# Minibinder mutations against a LacI/GalR-like sensor domain

The target is the transcriptional regulator LacI/GalR-like sensor domain-containing protein from Actinomycetes.

Target sequence: MAYVSGPERHWSTQRRREGVERALAAAGLPLAPELVLLGQWSEAWGRAAAARLLRRDPEVDGVVCGSDQIARGVADGLREADAEVPGQVAIVGFDNWDVMVEAARPPLTTVDPNLTTLGRLAATRLMDAIDGRDLPSGVHLQPCDLILRQSSV

Starting binder sequence: HGRFERAAELFLEIARKLAEKLFDDKEMIDQIIESLRDAFDGILNAKNADEGREKVREFVEKIHSEFGYSPPRISYVSFVKGFLEQFVDLKAS

The predicted pose of the binder on its target:
Amino acid sequence: MAYVSGPERHWSTQRRREGVERALAAAGLPLAPELVLLGQWSEAWGRAAAARLLRRDPEVDGVVCGSDQIARGVADGLREADAEVPGQVAIVGFDNWDVMVEAARPPLTTVDPNLTTLGRLAATRLMDAIDGRDLPSGVHLQPCDLILRQSSV
Amino acid sequence: HGRFERAAELFLEIARKLAEKLFDDKEMIDQIIESLRDAFDGILNAKNADEGREKVREFVEKIHSEFGYSPPRISYVSFVKGFLEQFVDLKAS
Repeated sequence: MAYVSGPERHWSTQRRREGVERALAAAGLPLAPELVLLGQWSEAWGRAAAARLLRRDPEVDGVVCGSDQIARGVADGLREADAEVPGQVAIVGFDNWDVMVEAARPPLTTVDPNLTTLGRLAATRLMDAIDGRDLPSGVHLQPCDLILRQSSV
Repeated sequence: HGRFERAAELFLEIARKLAEKLFDDKEMIDQIIESLRDAFDGILNAKNADEGREKVREFVEKIHSEFGYSPPRISYVSFVKGFLEQFVDLKAS
């Protein structure tokens, strides 16, 4: 398994990496440090990263991407190298950005972080606090969903 | 100037602090927060929930049109969109 994501300095890159690492560990799938490639939030970076992955490990069979935009670039780069998706290399994106994932060829499997749902909850809780109602203490962890498409099955 | 105006002011503070953690571009952050303030003003003055939801849609479209799509911004905008949608629904109830 490999991980291709955005700039190392970005808080989002590190938080998404942590989430991906936890999900892969739960599935018993190791993530070798040499197969973690960080760059830019772009399709162009994803395309370049795909070429690098094939040079570093021609046996790579799965790529988790830090964004759907990167995942689309990885798919393009693999196609240019004649690696089949998902037959040779499965791809999983992140965001569930409908425009990007449904237009991709093949359409992208992605992780939906359910951030719109979290935003709705935040509004409810802010109004409850303003209205003087009790709030749950602690940290709310919003579950993610895996949305299966053809890039992985 | 009640509960919903106070909620909008508090969320603008939260939204700015979150954007500052996620983004490096101060001018972009300022423009996003100003657009969010305009969206809240539109929602607070909306005649009904449908008009309020149009202000939410306009906000999302404006941010993506002006700044394009990047994964940290898509995540941030999804969270803010969810807040705004629920804010509209709560105001209408």

All structures and binding changes described here are computed predictions for each variant, not measurements.

## p.Arg3Met and p.Ser78Gln

In the binder's first helix, Arg3 rests against target Met127, Ile130 and Asp131, forming a salt bridge with the aspartate. Ser78, in the fourth helix, makes a backbone hydrogen bond to target Thr116. The candidate scores level with the parent sequence and is set aside. Met3 gives up Asp131 but keeps the hydrophobic contacts, and Gln78 preserves the backbone bond, suggesting that neither original side chain is essential.

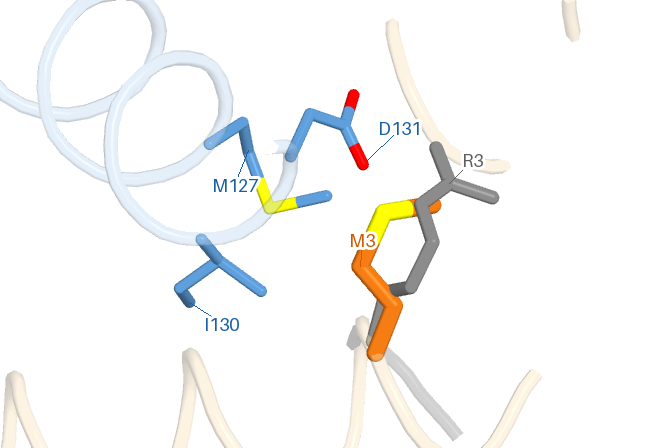
p.Arg3Met beside target Met127, Ile130 and Asp131, with the old side chain gray, the new one orange and target residues blue. Each close-up shows one of several predicted models, with close polar atoms joined by dashes; some don't hold up in repeat predictions, and the text doesn't count them.

## p.Pro71Ser

Binder Pro71, in the fourth helix, lies against target Trp41 and Ser67. Serine here is predicted to improve binding greatly, and the candidate becomes the parent sequence. Ser71 keeps both contacts and adds hydrogen bonds to target Arg16 and Asp95, probably satisfying polar groups that proline's ring cannot. Binder Lys21 also gains contact with target Trp11, and binder Ile74 with target Asp95.

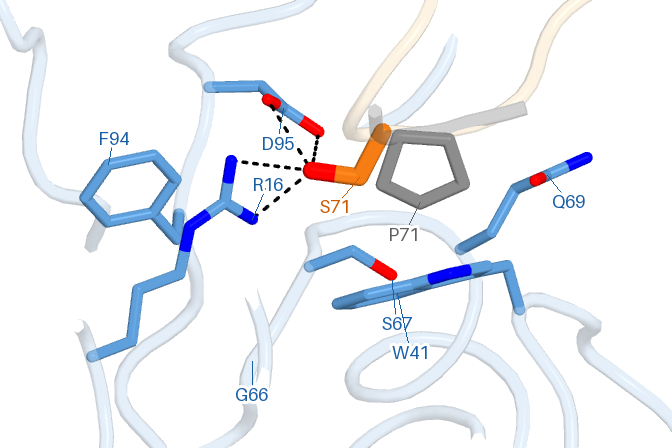
p.Pro71Ser among target Arg16, Trp41, Ser67 and Asp95.

## p.Glu85Leu

Binder Glu85, in the fourth helix, forms a salt bridge with target Arg120. Leucine leaves predicted binding essentially unchanged and is not kept. It only grazes the arginine, so the bridge seems dispensable, perhaps because binder Gln86 and Asp89 also engage that residue.

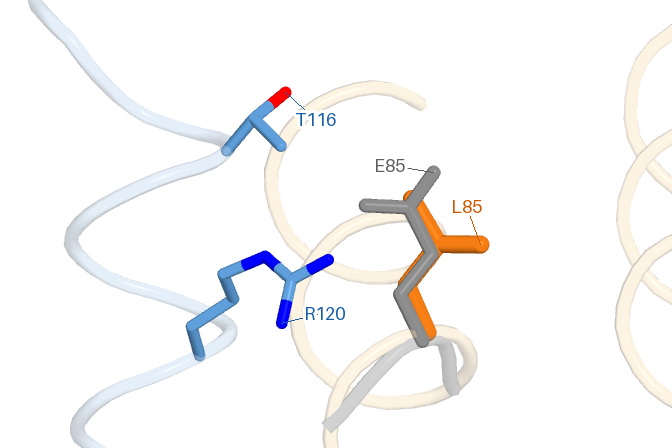
p.Glu85Leu near target Thr116 and Arg120.

## p.Ala7Leu and p.Glu13Lys

In the first helix, binder Ala7 scarcely reaches target Leu126, Met127 and Ile130, while binder Glu13 has no lasting target contact. The pair is expected to help, and both mutations enter the parent sequence. Leu7 now fits against that hydrophobic patch, and binder Ile14 gains target Leu126, although binder Arg3 and Leu10 lose target Ile130. Better filling of the patch is a plausible cause, since Lys13 stays clear of the target, but neither mutation is tested alone.

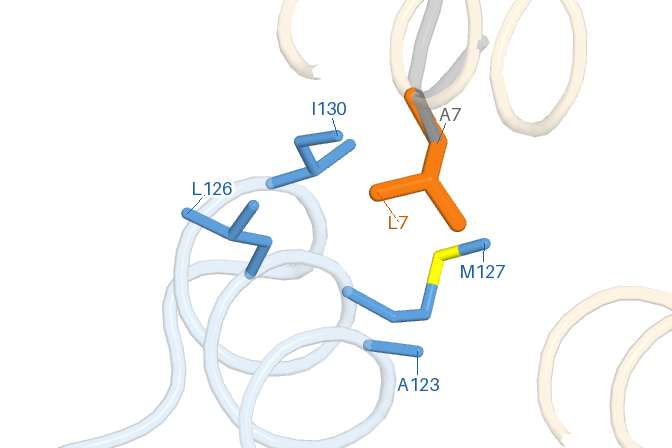
p.Ala7Leu facing target Ala123, Leu126, Met127 and Ile130.

## p.Tyr69His

Binder Tyr69 sits in a loop, against target Trp97. With histidine, the candidate is about as likely to bind, by the model, and the parent sequence stands. His69 keeps the contact, so a smaller aromatic ring appears sufficient.

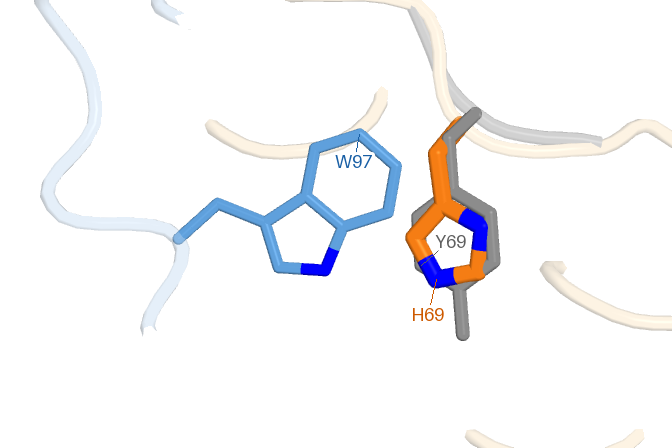
p.Tyr69His next to target Trp97.

## p.Phe79Asn and p.Phe87Trp

In the fourth helix, binder Phe79 lies across target Leu118, Gly119 and Ala122, while binder Phe87 just brushes target Ala123. The candidate scores far below the parent sequence and is dropped. It has no reliable bound arrangement from which to read contacts. Asparagine may suit the nonpolar patch poorly, or tryptophan may crowd the binder's own fold.

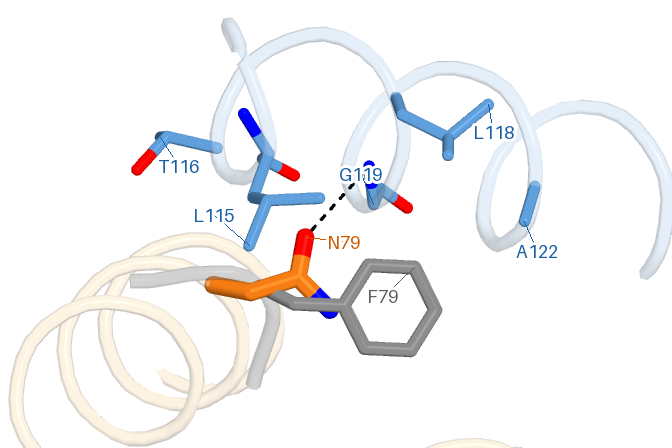
p.Phe79Asn with target Leu115, Thr116, Leu118, Gly119 and Ala122.

## p.Arg6Lys, p.Tyr69His, p.Arg73Met and p.Tyr76Phe

Binder Arg6 touches target Ile130, and binder Tyr69 touches target Trp97. Arg73 and Tyr76, in the binder's fourth helix, make no persistent target contact. Together the mutations are predicted to stabilize the complex, and all four are carried forward. Lys6 and His69 keep the same partners, while Met73 and Phe76 remain off the interface, so the contacts do not explain the gain. Histidine alone makes little difference, which points to the other mutations or to the combination.

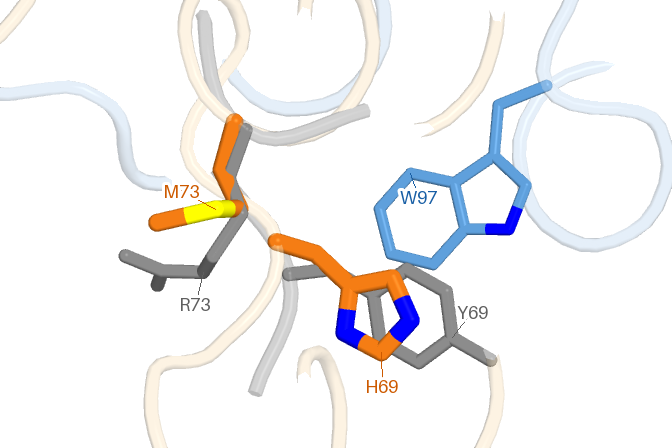
p.Tyr69His and p.Arg73Met with target Trp97.

## p.Ser71Gly and p.Ile74Arg

Binder Ser71 hydrogen-bonds to target Arg16 and Asp95 and touches target Trp41. A helical turn away, binder Ile74 leans on target Asp95 and Trp97. This candidate is less likely to bind, by the model, and is discarded. Arg74 keeps isoleucine's partners, but Gly71 loses the hydrogen bonds and hardly meets the target. The missing hydroxyl is a likely cause, though arginine may contribute.

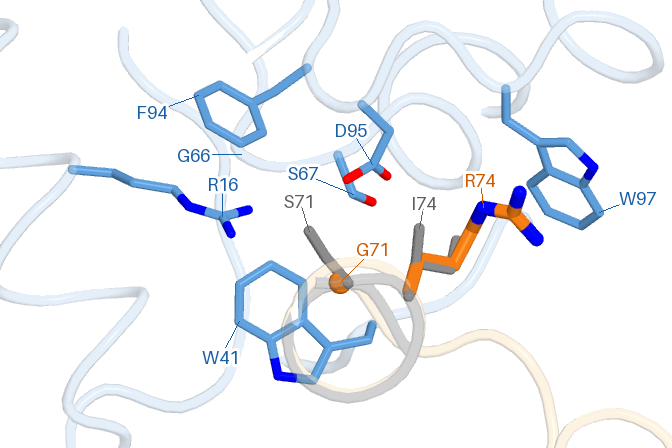
p.Ser71Gly and p.Ile74Arg near target Arg16, Trp41, Asp95 and Trp97.

## p.Ser71Asp, p.Phe83Tyr, p.Asp89Glu and p.Leu90Ala

Along the binder's fourth helix, Ser71 bonds to target Arg16 and Asp95, and Phe83 covers target Gly119, Ala122, Ala123 and Leu126. Binder Asp89 pairs with target Arg120, and binder Leu90 touches target Ala123. The mutations are predicted to impair binding severely, and none is kept.

Asp71 gains a salt bridge to target Arg16 and a hydrogen bond to target Ser12, but brings negative charge close to target Asp95. Tyr83 loses target Gly119, Glu89 loses the salt bridge, and Ala90 meets target Met127 instead of Ala123. Binder Arg3 and Phe4 also leave that methionine. Charge repulsion may be one of several causes.

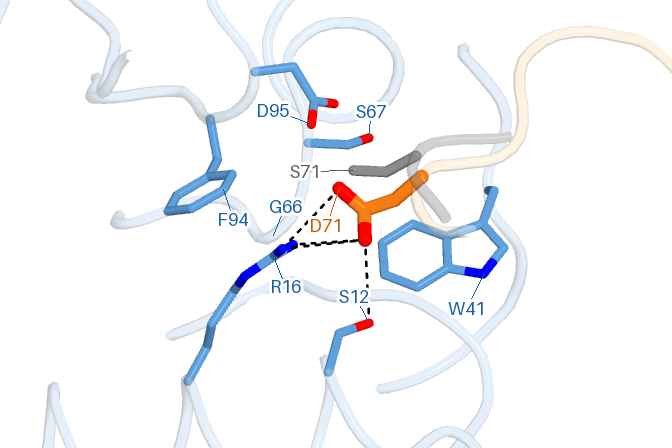
p.Ser71Asp among target Ser12, Arg16, Trp41 and Asp95.

## p.Asp24Ser, p.Ile74Met, p.Ser75Asp and p.Glu85Ala

Binder Asp24, in a loop, forms a salt bridge with target Arg9, as binder Glu85 does with target Arg120. Binder Ile74 contacts target Asp95 and Trp97, and binder Ser75 hydrogen-bonds to target Arg16. The combination is expected to hurt and is not adopted.

Ser24 and Ala85 give up their bridges, while Met74 holds its contacts. Asp75 pairs with target Arg16 and touches target Leu115, but sits near the like charge of target Asp95. Since the Glu85 bridge appears dispensable, this repulsion and the lost Arg9 pairing are likelier explanations.

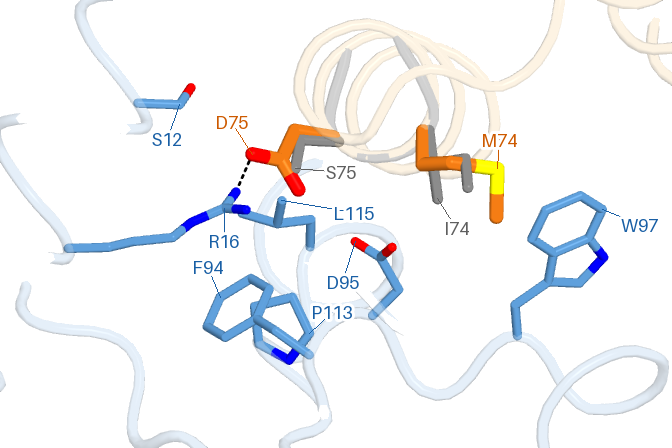
p.Ser75Asp and p.Ile74Met near target Arg16, Asp95, Trp97 and Leu115.

## p.Leu10Phe and p.Lys21Arg

In the first helix, binder Leu10 meets target Leu126, and binder Lys21 lies against target Trp11. The candidate scores about the same as the parent sequence, which is retained. Phe10 and Arg21 keep those partners, probably because each preserves the character of the residue it replaces.

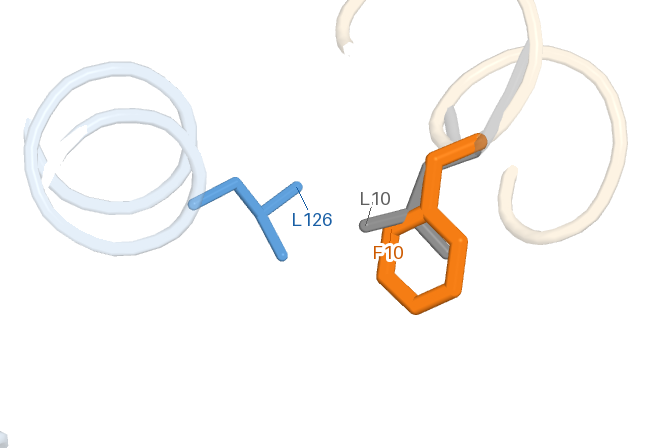
p.Leu10Phe beside target Leu126.

## p.Leu22Ala, p.Asp24Asn, p.Gly82Thr and p.Leu90Ile

Binder Leu22 rests on target Trp11, and binder Asp24 pairs with target Arg9. In the fourth helix, binder Gly82 skims target Thr116, Gly119 and Arg120, and binder Leu90 touches target Ala123. The mutations are predicted to destabilize the complex greatly and are dropped.

Ala22 and Asn24 lose their partners, and Ile90 makes only faint contact. Thr82 presses against the residues glycine skims, while binder Ser75 and Ser78 lose their hydrogen bonds and binder Phe83 leaves target Gly119. Threonine may wedge the helices apart, but its effect is not isolated.

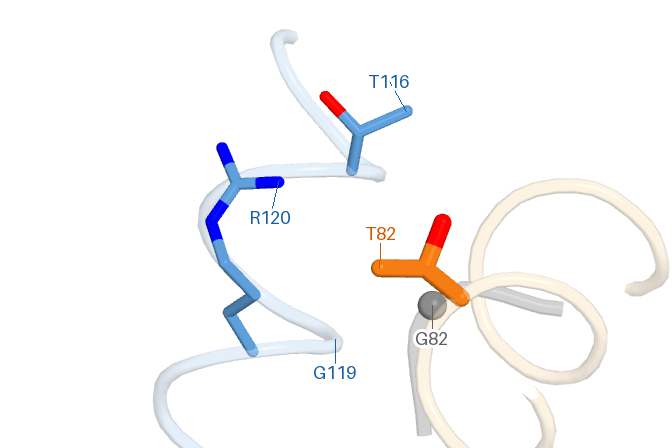
p.Gly82Thr facing target Thr116, Gly119 and Arg120.

## p.Arg3Lys, p.Phe79Trp, p.Gly82Leu and p.Gln86Arg

Binder Arg3 engages target Met127 and Asp131. Binder Phe79 covers target Leu118, Gly119 and Ala122, with binder Gly82 lightly touching the same helix. Binder Gln86 hydrogen-bonds to target Arg120 and Thr124. The candidate is far less likely to bind, by the model, and is set aside. Its placement is too uncertain to assign contacts. Trp79 and Leu82 may be too bulky, and Arg86 may repel target Arg120.

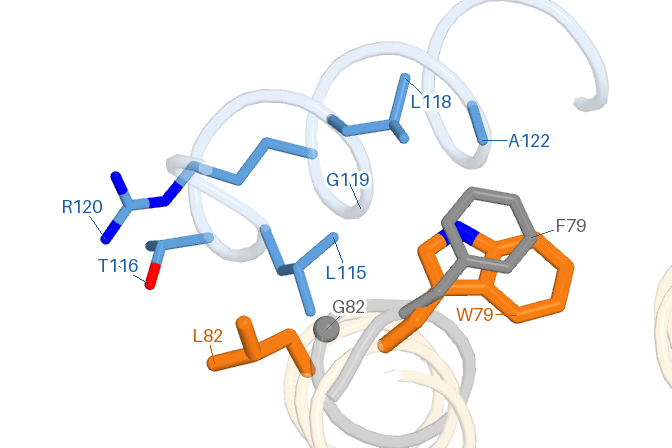
p.Phe79Trp and p.Gly82Leu with target Thr116, Leu118, Gly119, Arg120 and Ala122.

## p.Phe4Tyr and p.Ser71Glu

Binder Phe4, in the first helix, contacts target Met127, while binder Ser71 bonds to target Arg16 and Asp95. The pair scores far below the parent sequence and is not kept. Tyr4 retains its contact. Glu71 forms a salt bridge with target Arg16 and reaches target Phe94, but approaches target Asp95, and binder Ser75 loses its bond to the arginine. As with aspartate, repulsion may outweigh the new bridge, although a cost from tyrosine cannot be excluded.

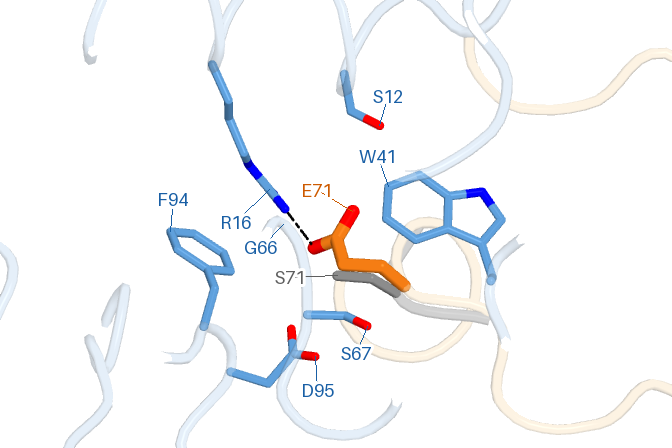
p.Ser71Glu among target Arg16, Trp41, Ser67, Phe94 and Asp95.

## p.Phe83Gly

Binder Phe83 spreads over target Gly119, Ala122, Ala123 and Leu126. Glycine is predicted to have little effect on binding, and the parent sequence stays. Gly83 makes only glancing contact, but binder Leu7 shifts from target Ile130 to Ala123, binder Leu10 gains target Ile130, and binder Phe11 gains target Leu126. The first helix may be compensating for the missing ring.

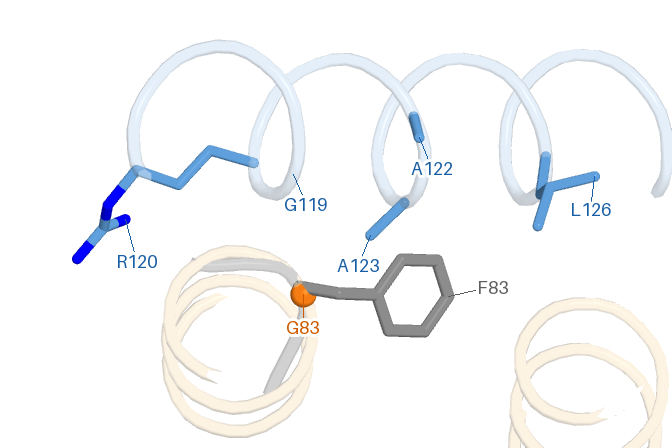
p.Phe83Gly opposite target Gly119, Arg120, Ala122, Ala123 and Leu126.

## The resulting design

The best design carries p.Arg6Lys, p.Ala7Leu, p.Glu13Lys, p.Tyr69His, p.Pro71Ser, p.Arg73Met and p.Tyr76Phe. It scores far above the starting binder, with a confidently predicted interface.

Final binder sequence: HGRFEKLAELFLKIARKLAEKLFDDKEMIDQIIESLRDAFDGILNAKNADEGREKVREFVEKIHSEFGHSSPMISFVSFVKGFLEQFVDLKAS

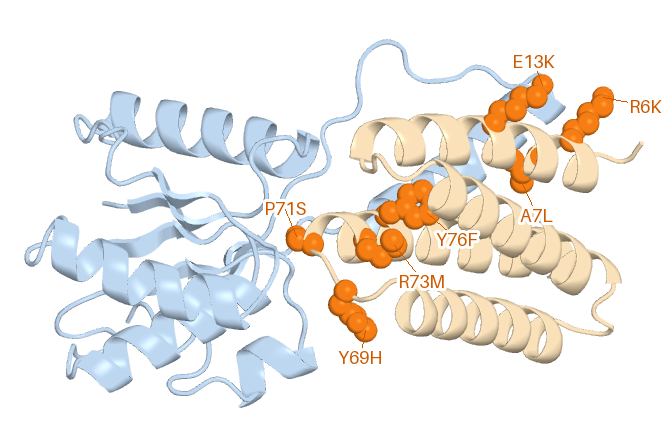
The whole final complex, with the target pale blue, the binder pale orange and side chains that differ from the start as orange spheres.

## What this target wants from a binder

Most clearly, the predictions favor a small, neutral hydrogen-bonding side chain at binder position 71, where serine links target Arg16 and Asp95 beside Trp41. Binder Ser75 also bonds to that arginine. Every candidate with an acid at either position scores lower, though each carries other mutations.

Along the target helix from Leu118 to Ile130, the predictions favor hydrophobic cover from binder Leu7 and Phe79, supported by Phe4, Leu10 and Ile14. Grouped mutations suggest keeping binder Gly82 small, Gln86 neutral and polar, Leu22 against target Trp11, and Asp24 and Asp89 paired with target Arg9 and Arg120. Binder positions 3, 10, 21, 69, 78, 83 and 85 tolerate the substitutions described as neutral above.

The predictions argue for avoiding negative charge beside target Asp95 and, more tentatively, added bulk near target Gly119 or a polar replacement for binder Phe79.